# Editing a nanobody against phosphoglycolate phosphatase

The target was phosphoglycolate phosphatase from a Rhodospirillaceae bacterium.

Target sequence: MIWITWTILVGNNLKRPPAVLFDWDDTLIDNWESIHSALNKTLTAMGHETWPIERTRKQVRQSMRNSFPQLFGDKWETAADIFYDHIKADHLQTLKRLPHAREILVTLNDFGLPVGIVSNKTGYLLRAEVAYLGWDNFFTAIVGAGDAAQDKPEPDPIYLCLNGSGIDSNESGWPHVWFVGDAPSDLECANKAGVTSVLLCKKPYPVEEFGDLEPKIHVENLKSLESLFMNLKQTLLN

Starting nanobody, numbered sequentially along its chain: EVQLVESGGGLVQAGGSLRLSCVASGITIDNGPHAWYRQPPGNERDWVATIEGKHTVYADSVKGRFTVSRDNAKNTLYLQMNSLEPEDTATYYCWDFQRQIWGQGTLVTVSS

Co-folded model of the target and the binder:
């Protein structure tokens, strides 16, 4: 199912993007098993109650440097060290591709499009996961937490991906780039950067969760996103 | 011209050690992200290790036996391989994430 906002479709102006940027967790891969395990070990070590996985999936959306101070107060750096020790031990062993993730990357690569990652996963962990999957050649930029001056929802990681891409930062370039994600921070990041926000979500637009962060494009899954891309006319690039 | 050139491969008996080098030219290997891969004969390229700044991550099959390191003064990435097994036989490649370039590879053969 594809939900496209009326504004995008009215002028018959929707064209293939000059580049596609993706979030990582819940967009191309699923690694909530290791995130959840590491978080619960951290919560236990810090004297907190553990969480069911459903809560972890809903509430762990920010980078650690942005979220842990709220969870652990002034001890948050100690908690971060504990979390990193656990996640490094097993994050590759539990890493799962989402359906159609490799297939859409192959398709975009075959069209010669620049493809990037913008993630709140710590940069060196993100790059190790890309390398483990053998997906290095799909991406022209791999930007994780700590790589840019600020993390999502600030636009800095998108700027870092697009600088040096050959795509103009003016009205003819960056606004047509797709940033594909599943969370409010992804939509906010895309909006602040002035790129096209693409929401991956199986439900109709969830107003309670996203508020007025309306995406330009909403698709239920990566297969639907690929279908949309294939059906659009080619964009003339710089 | 930007290049990565691997060296140090050869024939070694099981249980032995080798040290591979990856020398960069046309770029500086600073604290930037790099990786080692290997391609066993007749197989696809497999990830071995990643280094970025002080952080290293290893494939399970090489943990405790291989160590990746960097010497910025020599613009060189290293892979120290200890306790080699016949299954480690492969062509070893280095990879630069930022430039998206591969080296030419260096062959390691581990005999029983």
């Amino acid at each position: 199912m594809i939900w496209i906002t009326w504004t995008i479709l009215v002028g018959n102006n929707l064209k293939r993007p000059p580049a596609v940027l993706f979030d990582w967790d819940d967009t191309l891969i699923d690694n909530w098993e290791s995130i959840h395990s590491a978080l619960n070990k951290t919560l236990t070590a810090m004297g907190h109650e553990t969480w069911p996985i459903e809560r972890t999936r809903k509430q762990v959306r920010q980078s650690m440097r942005n979220s842990f101070p709220q969870l652990f107060g002034d001890k948050w750096e100690t908690a971060a060290d504990i979390f990193y020790d656990h996640i490094k031990a097993d994050h590759l062993q539990t890493l799962k591709r989402l359906p159609h993730a490799r297939e859409i990357l192959v398709t975009l690569n075959d069209f010669g499009l620049p493809v990037g990652i913008v993630s709140n996963k710590t940069g060196y962990l993100l790059r190790a996961e890309v390398a483990y999957l053998g997906w290095d050649n799909f991406f022209t930029a791999i930007v994780g937490a700590g790589d840019a001056a600020q993390d999502k929802p600030e636009p800095d990681p998108i700027y870092l991906c697009l600088n040096g891409s050959g795509i103009d930062s003016n009205e003819s370039g960056w606004p047509h780039v797709w940033f594909v994600g599943d969370a409010p921070s992804d939509l906010e990041c895309a909006n602040k950067a002035g790129v096209t926000s693409v929401l991956l979500c199986k439900k109709p637009y969830p107003v309670e969760e996203f508020g007025d962060l309306e995406p330009k494009i909403h698709v239920e899954n990566l297969k639907s996103l690929e279908s949309l891309f294939m059906n659009l006319k080619q964009t003339l690039l710089n | 011209e930007v290049q990565l050139v691997e060296s140090g491969g050869g024939l070694v008996q099981a249980g032995g050690s080798l040290r591979l080098s990856c020398v960069a030219s046309g770029i500086t290997i600073d604290n930037g992200p790099h990786a080692w891969y290997r391609q066993p004969p007749g197989n696809e390229r497999d990830w071995v290790a990643t280094i970025e700044g002080k952080h290293t991550v290893y494939a399970d099959s090489v943990k405790g036996r291989f160590t990746v390191s960097r010497d910025n003064a020599k613009n060189t990435l290293y892979l120290q391989m200890n306790s080699l097994e016949p299954e480690d036989t492969a062509t070893y490649y280095c990879w630069d994430f930022q430039r998206q370039i591969w080296g030419q590879g260096t062959l390691v053969t581990v005999s029983s």

All structures and effects on binding were computed, and none was checked by experiment.

## CDR2 and CDR3 around target Y124 and R127

The first mutant combined E52L, Y58R and F97Y and was much less likely to bind, by the model, than the starting template. In the binder's CDR2, E52 had formed a salt bridge with target R127, while Y58 only grazed target L92. In CDR3, F97 had rested against target R127, A131 and I142. Leucine removed the charge that paired with R127, a plausible cost, but the mutant had no reliable pose and the edits could not be judged separately. None was kept.

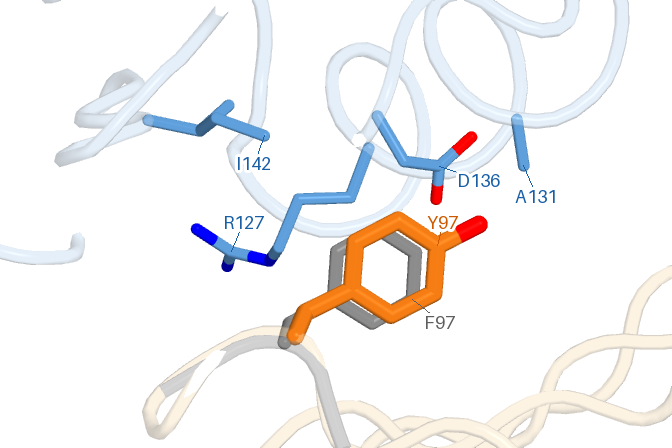
F97Y, laid onto the template's pose near target R127, A131, D136 and I142, with the old side chain gray, the new one orange and target residues blue. These views use one predicted model apiece and draw its polar contacts as dashes; the description keeps to bonds found in a majority of the models.

H55N, in CDR2, was predicted to be neutral. The histidine had leaned on target Y124, and asparagine did the same. A compact polar side chain therefore seemed sufficient beside this tyrosine, even without a ring. The template retained H55.

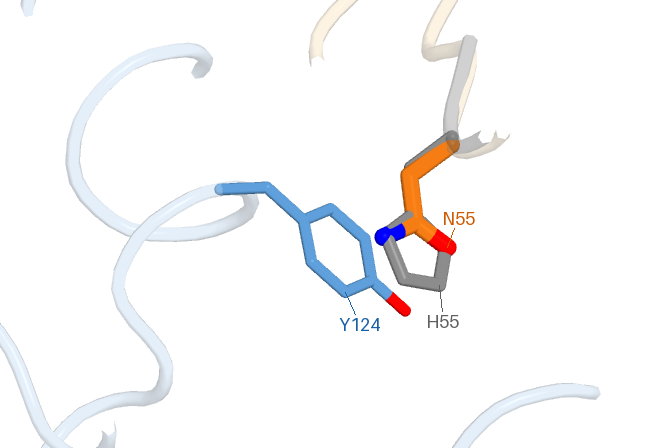
H55N beside target Y124.

H55F was predicted to be highly damaging. The histidine's contact with target Y124 gave way to a complex that could not be modeled with confidence. Since asparagine had been tolerated, the extra bulk of phenylalanine or its lack of polar atoms may have been responsible. The edit was dropped.

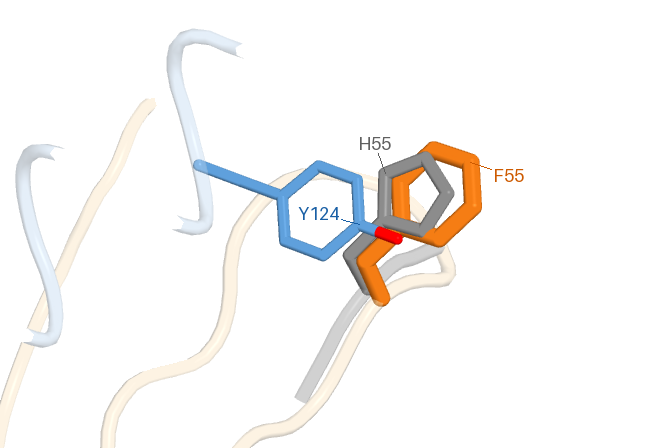
H55F beside target Y124.

Together, H55M and F97W were computed to be strongly unfavorable. Methionine put a flexible, nonpolar chain where histidine had met target Y124, and tryptophan enlarged the ring that had lain against target R127, A131 and I142. No dependable pose emerged to show which mattered more, and the template stayed as it was.

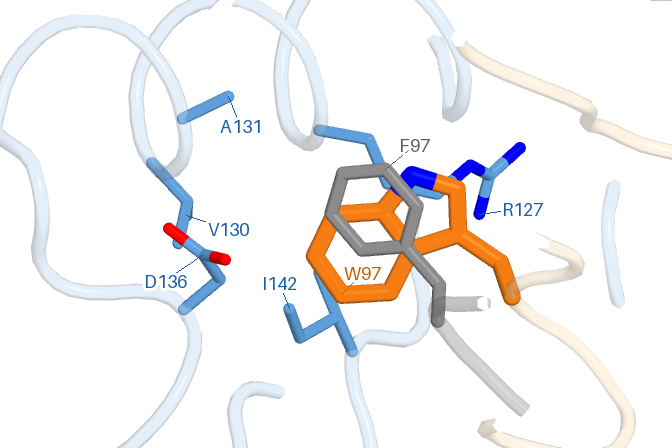
F97W among target R127, V130, A131, D136 and I142.

The CDR2 edits T50I, E52D and V57S were predicted to be beneficial as a set. Binder T50 had scarcely reached target A128 and A131, whereas the larger, nonpolar isoleucine settled against R127 and A128. The shorter D52 preserved the salt bridge to target R127 and the contact with Y124, and no longer sat near the like charge of target D147. S57 largely gave up the valine's contact with target A128. Better packing and less repulsion could both have contributed, though neither was isolated. This mutant became the template.

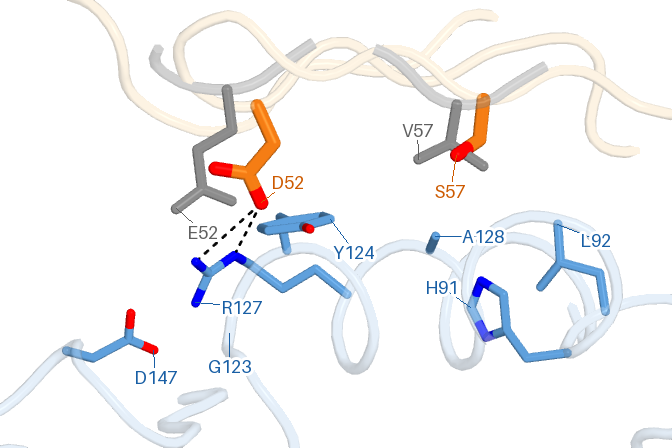
E52D and V57S, with target residues including Y124, R127, A128 and D147.

## CDR1 and CDR2 along target R127 and A128

Pairing P33R with F97Y made the nanobody far less likely to bind, by the model. P33, in CDR1, had sat against target R127, and in this template F97 touched target D136 and I142. An arginine at position 33 would have brought positive charge close to R127, while tyrosine added a hydroxyl needing room and a partner. Without a trustworthy pose, both explanations remained conjecture. Neither edit was retained.

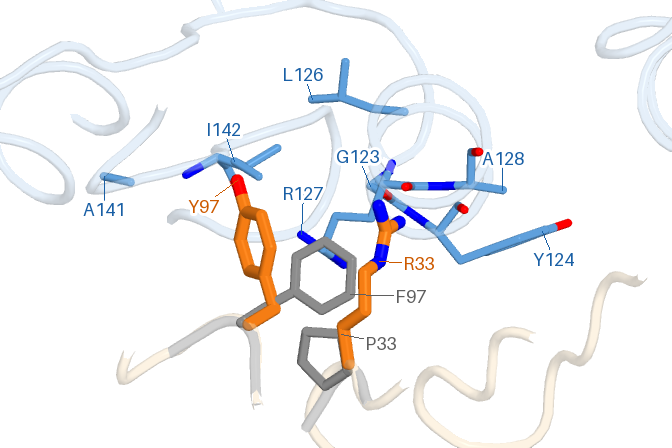
F97Y and P33R laid onto the template's pose, near target Y124, R127, A128 and I142.

A mutant carrying I50P, H55P and S57A was predicted to be severely deleterious and was set aside. Binder I50 had covered target R127 and A128, H55 had met target Y124, and S57 had only brushed target A128. The mutant could not be placed reliably. Proline restricts the backbone and lacks an amide hydrogen, so the new prolines may have distorted CDR2.

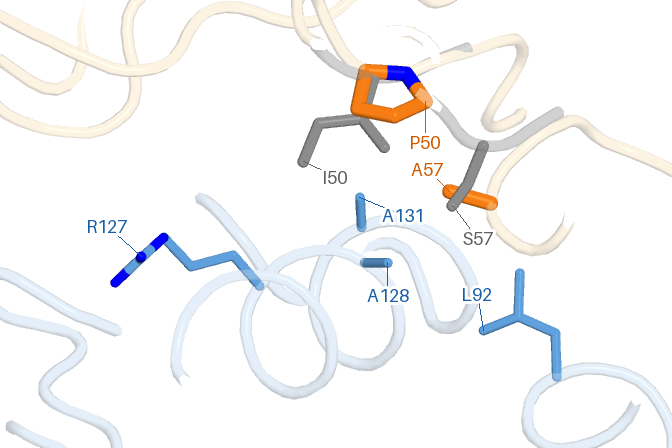
I50P and S57A laid onto the template's pose, near target L92, R127, A128 and A131.

## CDR3 at target D136, and CDR2 at target Y124

W95K with L at position 97 (F97L) was computed to be favorable. Binder W95 had lain against target D136 and hydrogen-bonded to it. Lysine instead formed a salt bridge with that acid and a hydrogen bond to target N137. L97 still touched D136 but lost the phenylalanine's contact with target I142. The new charge pair was a plausible source of the gain, although this mutant alone could not assign credit. Both edits entered the template.

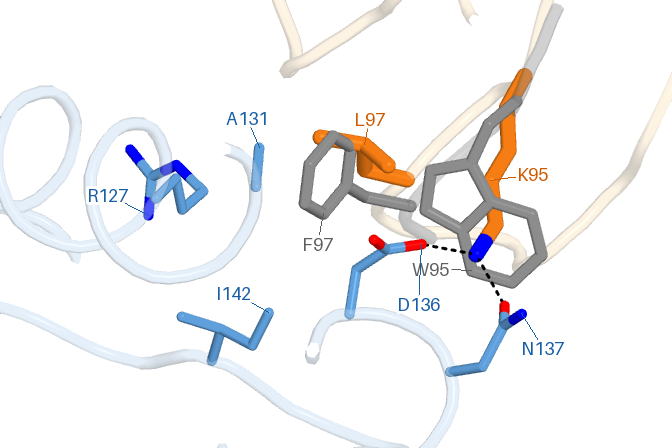
W95K and F97L with target R127, A131, D136, N137 and I142.

The combination of H55L and Q100T was predicted to be very damaging and was not kept. Leucine removed the polar character of the side chain beside target Y124. In CDR3, Q100 had hydrogen-bonded to the backbone of target F139, which the shorter threonine might not have reached. No credible pose was available to check either idea.

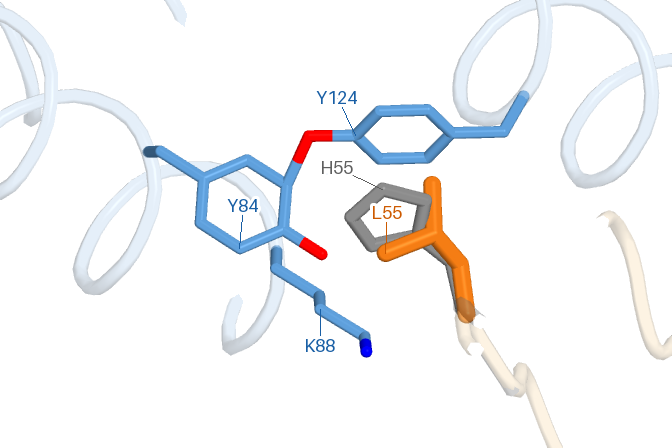
H55L laid onto the template's pose, near target Y84, K88 and Y124.

By the model, D52S alone left the nanobody much less likely to bind. The aspartate had touched target Y124 and formed a salt bridge with R127, whereas the serine mutant had no well-defined placement. Serine is polar but uncharged, so the result suggested that position 52 needed an acid, in keeping with the earlier mutant containing E52L. D52 stayed.

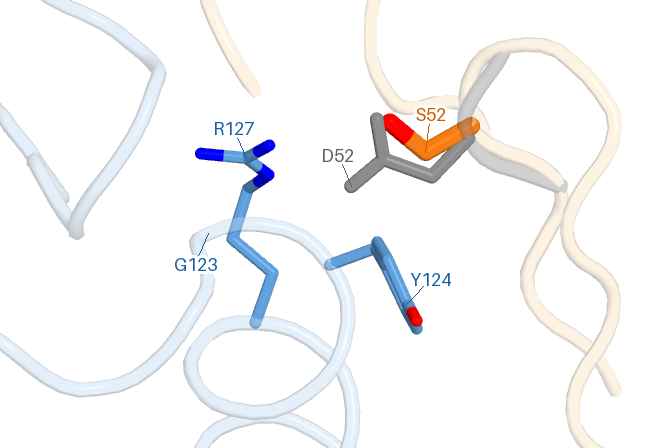
D52S laid onto the template's pose, near target G123, Y124 and R127.

H55Y plus L97Y was computed to be unfavorable. Y55 hydrogen-bonded to target H91 and extended the histidine's contact with Y124 to L125 and A128. Y97 reached beyond the leucine's contact with target D136 to R127 and I142, and hydrogen-bonded to D136. Binder D60 also gained a hydrogen bond to target Y132. However, the bonds from binder K95 to target N137 and from binder Q100 to the target F139 backbone disappeared. Those losses may have outweighed the added contacts, and the template was unchanged.

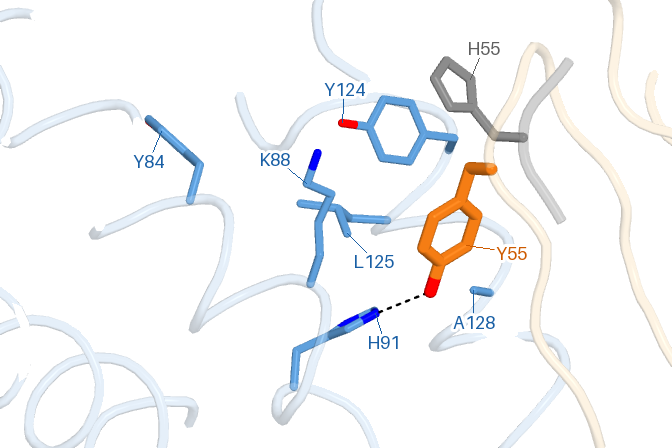
H55Y among target Y84, K88, H91, Y124, L125 and A128.

## The CDR loops around target Y124, R127 and I142

The CDR1 edit P33D was predicted to be strongly deleterious. Proline had rested on target R127, and although aspartate could in principle have paired with that arginine, no convincing complex resulted. The proline's nonpolar ring, or its restraint on the loop, may have mattered more than a complementary charge. P33 was retained.

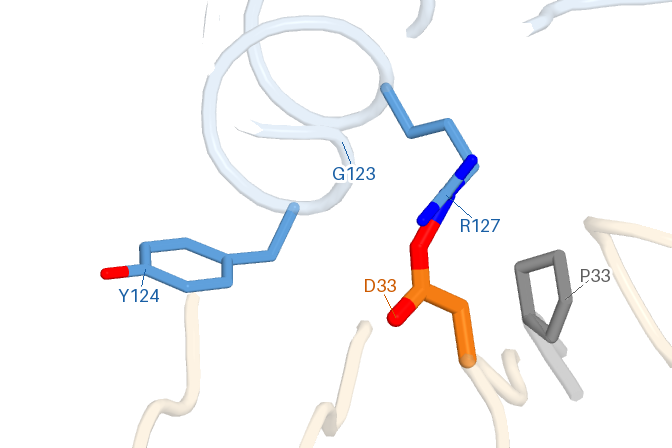
P33D near target G123, Y124 and R127.

With H55K, binding became far less likely, by the model. Lysine preserved the histidine's contact with target Y124 but placed a positive charge near target K88. Framework residue Y37 of the binder also lost its packing against target D136. Repulsion from K88 was a reasonable explanation, given that uncharged asparagine had been tolerated here. The edit was discarded.

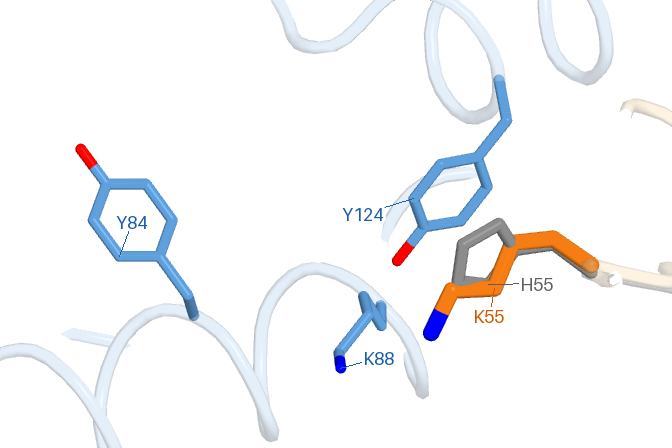
H55K near target Y84, K88 and Y124.

L97F, a return to the starting residue, was predicted to be highly advantageous. Leucine had touched only target D136, while the phenyl ring lay against R127, V130, A131, D136 and I142. Binder Q98 and Q100 gained hydrogen bonds to the backbone of target I142 and D136, respectively. The flat, nonpolar ring appeared to fill this patch and seat the neighboring part of CDR3. This mutant became the template. Its result also implied that W95K had driven the earlier gain in spite of F97L.

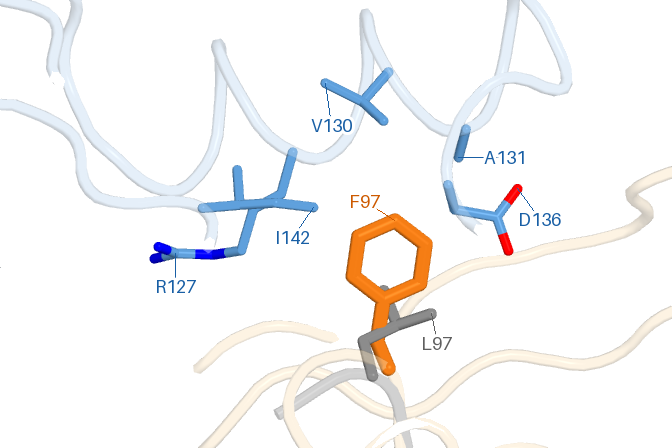
L97F among target R127, V130, A131, D136 and I142.

I50V was computed to be very unfavorable. Isoleucine had spanned target R127 and A128, but valine reached only A128, and binder Q98 lost its hydrogen bond to the target I142 backbone. The side chains differ by a single carbon, so close packing against R127 seemed to matter a great deal. The template kept I50.

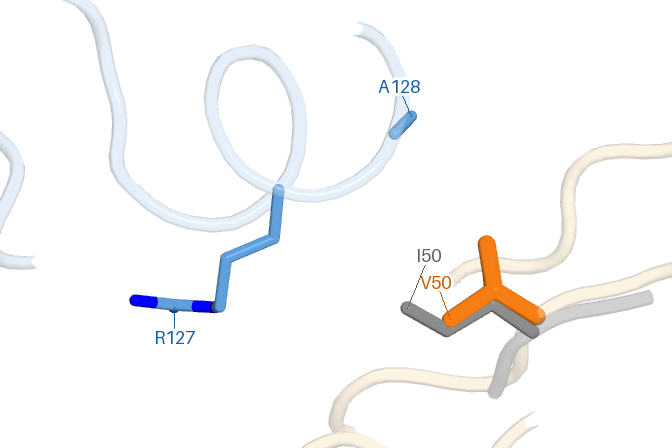
I50V beside target R127 and A128.

The mutant with P33G and F97Y was predicted to be severely damaging and was not carried forward. Glycine retained little of the proline's contact with target R127, and Y97 held only R127 out of the broad patch that phenylalanine had covered. The binder shifted, losing the hydrogen bonds from K95 to target N137 and from Q98 and Q100 to the backbone of target I142 and D136. A looser CDR1, a poorly accommodated hydroxyl or both could have caused the movement.

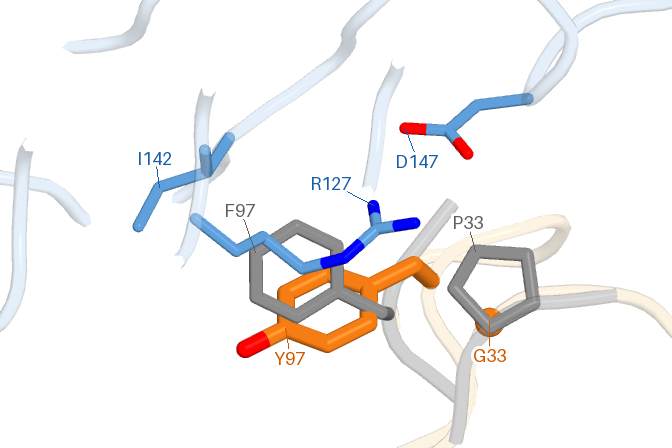
F97Y and P33G, with the old binder laid onto the new pose near target R127, I142 and D147.

P33L, I50V and F97W together were computed to be strongly unfavorable, and the template stood. All the replaced residues had touched target R127, and the mutant gave no reliable pose. Because I50V had already been very damaging alone, this result said little about the individual effects of leucine or tryptophan.

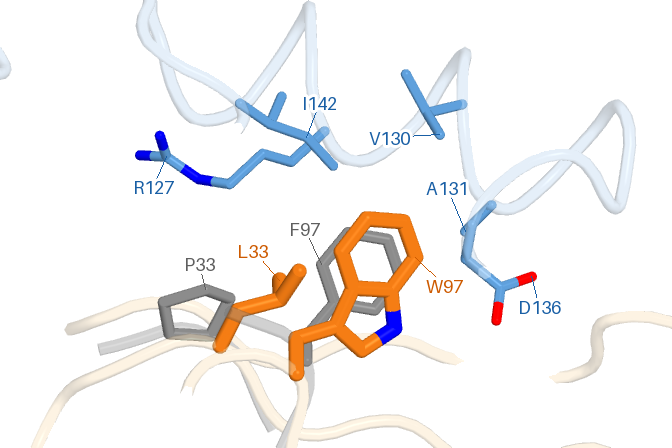
F97W and P33L with target R127, V130, A131, D136 and I142.

## The whole interface

The best design was the template obtained with L97F. It differed from the start by T50I, E52D, V57S and W95K, had a confidently modeled interface, and was far more likely to bind, by the model.

Final sequence: EVQLVESGGGLVQAGGSLRLSCVASGITIDNGPHAWYRQPPGNERDWVAIIDGKHTSYADSVKGRFTVSRDNAKNTLYLQMNSLEPEDTATYYCKDFQRQIWGQGTLVTVSS

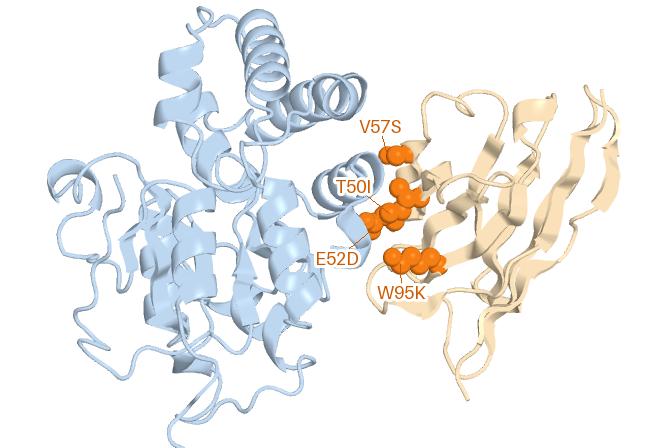
The final complex, with the target pale blue, the binder pale orange and side chains that differ from the start as orange spheres.

The predictions favored a binder that surrounded target R127 with proline at position 33, isoleucine at 50, an acid at 52 and phenylalanine at 97, whose ring also covered target V130, A131 and I142. They favored lysine at 95, opposite target D136 and N137, and a compact polar residue, histidine or asparagine, at 55 beside target Y124. In support, binder Q98 and Q100 hydrogen-bonded to the target backbone. The unedited framework residues also took part, with Y37 meeting target D136 and W47 meeting target A131 and Y132.

The clearest things to avoid, according to the predictions, were removing the charge at binder position 52, trimming 50 to valine or 97 to leucine, placing aspartate at 33, and putting phenylalanine or lysine at 55. Tyrosine and tryptophan at 97 appeared only in unfavorable mutants, but always alongside other edits, so the case against them was less certain.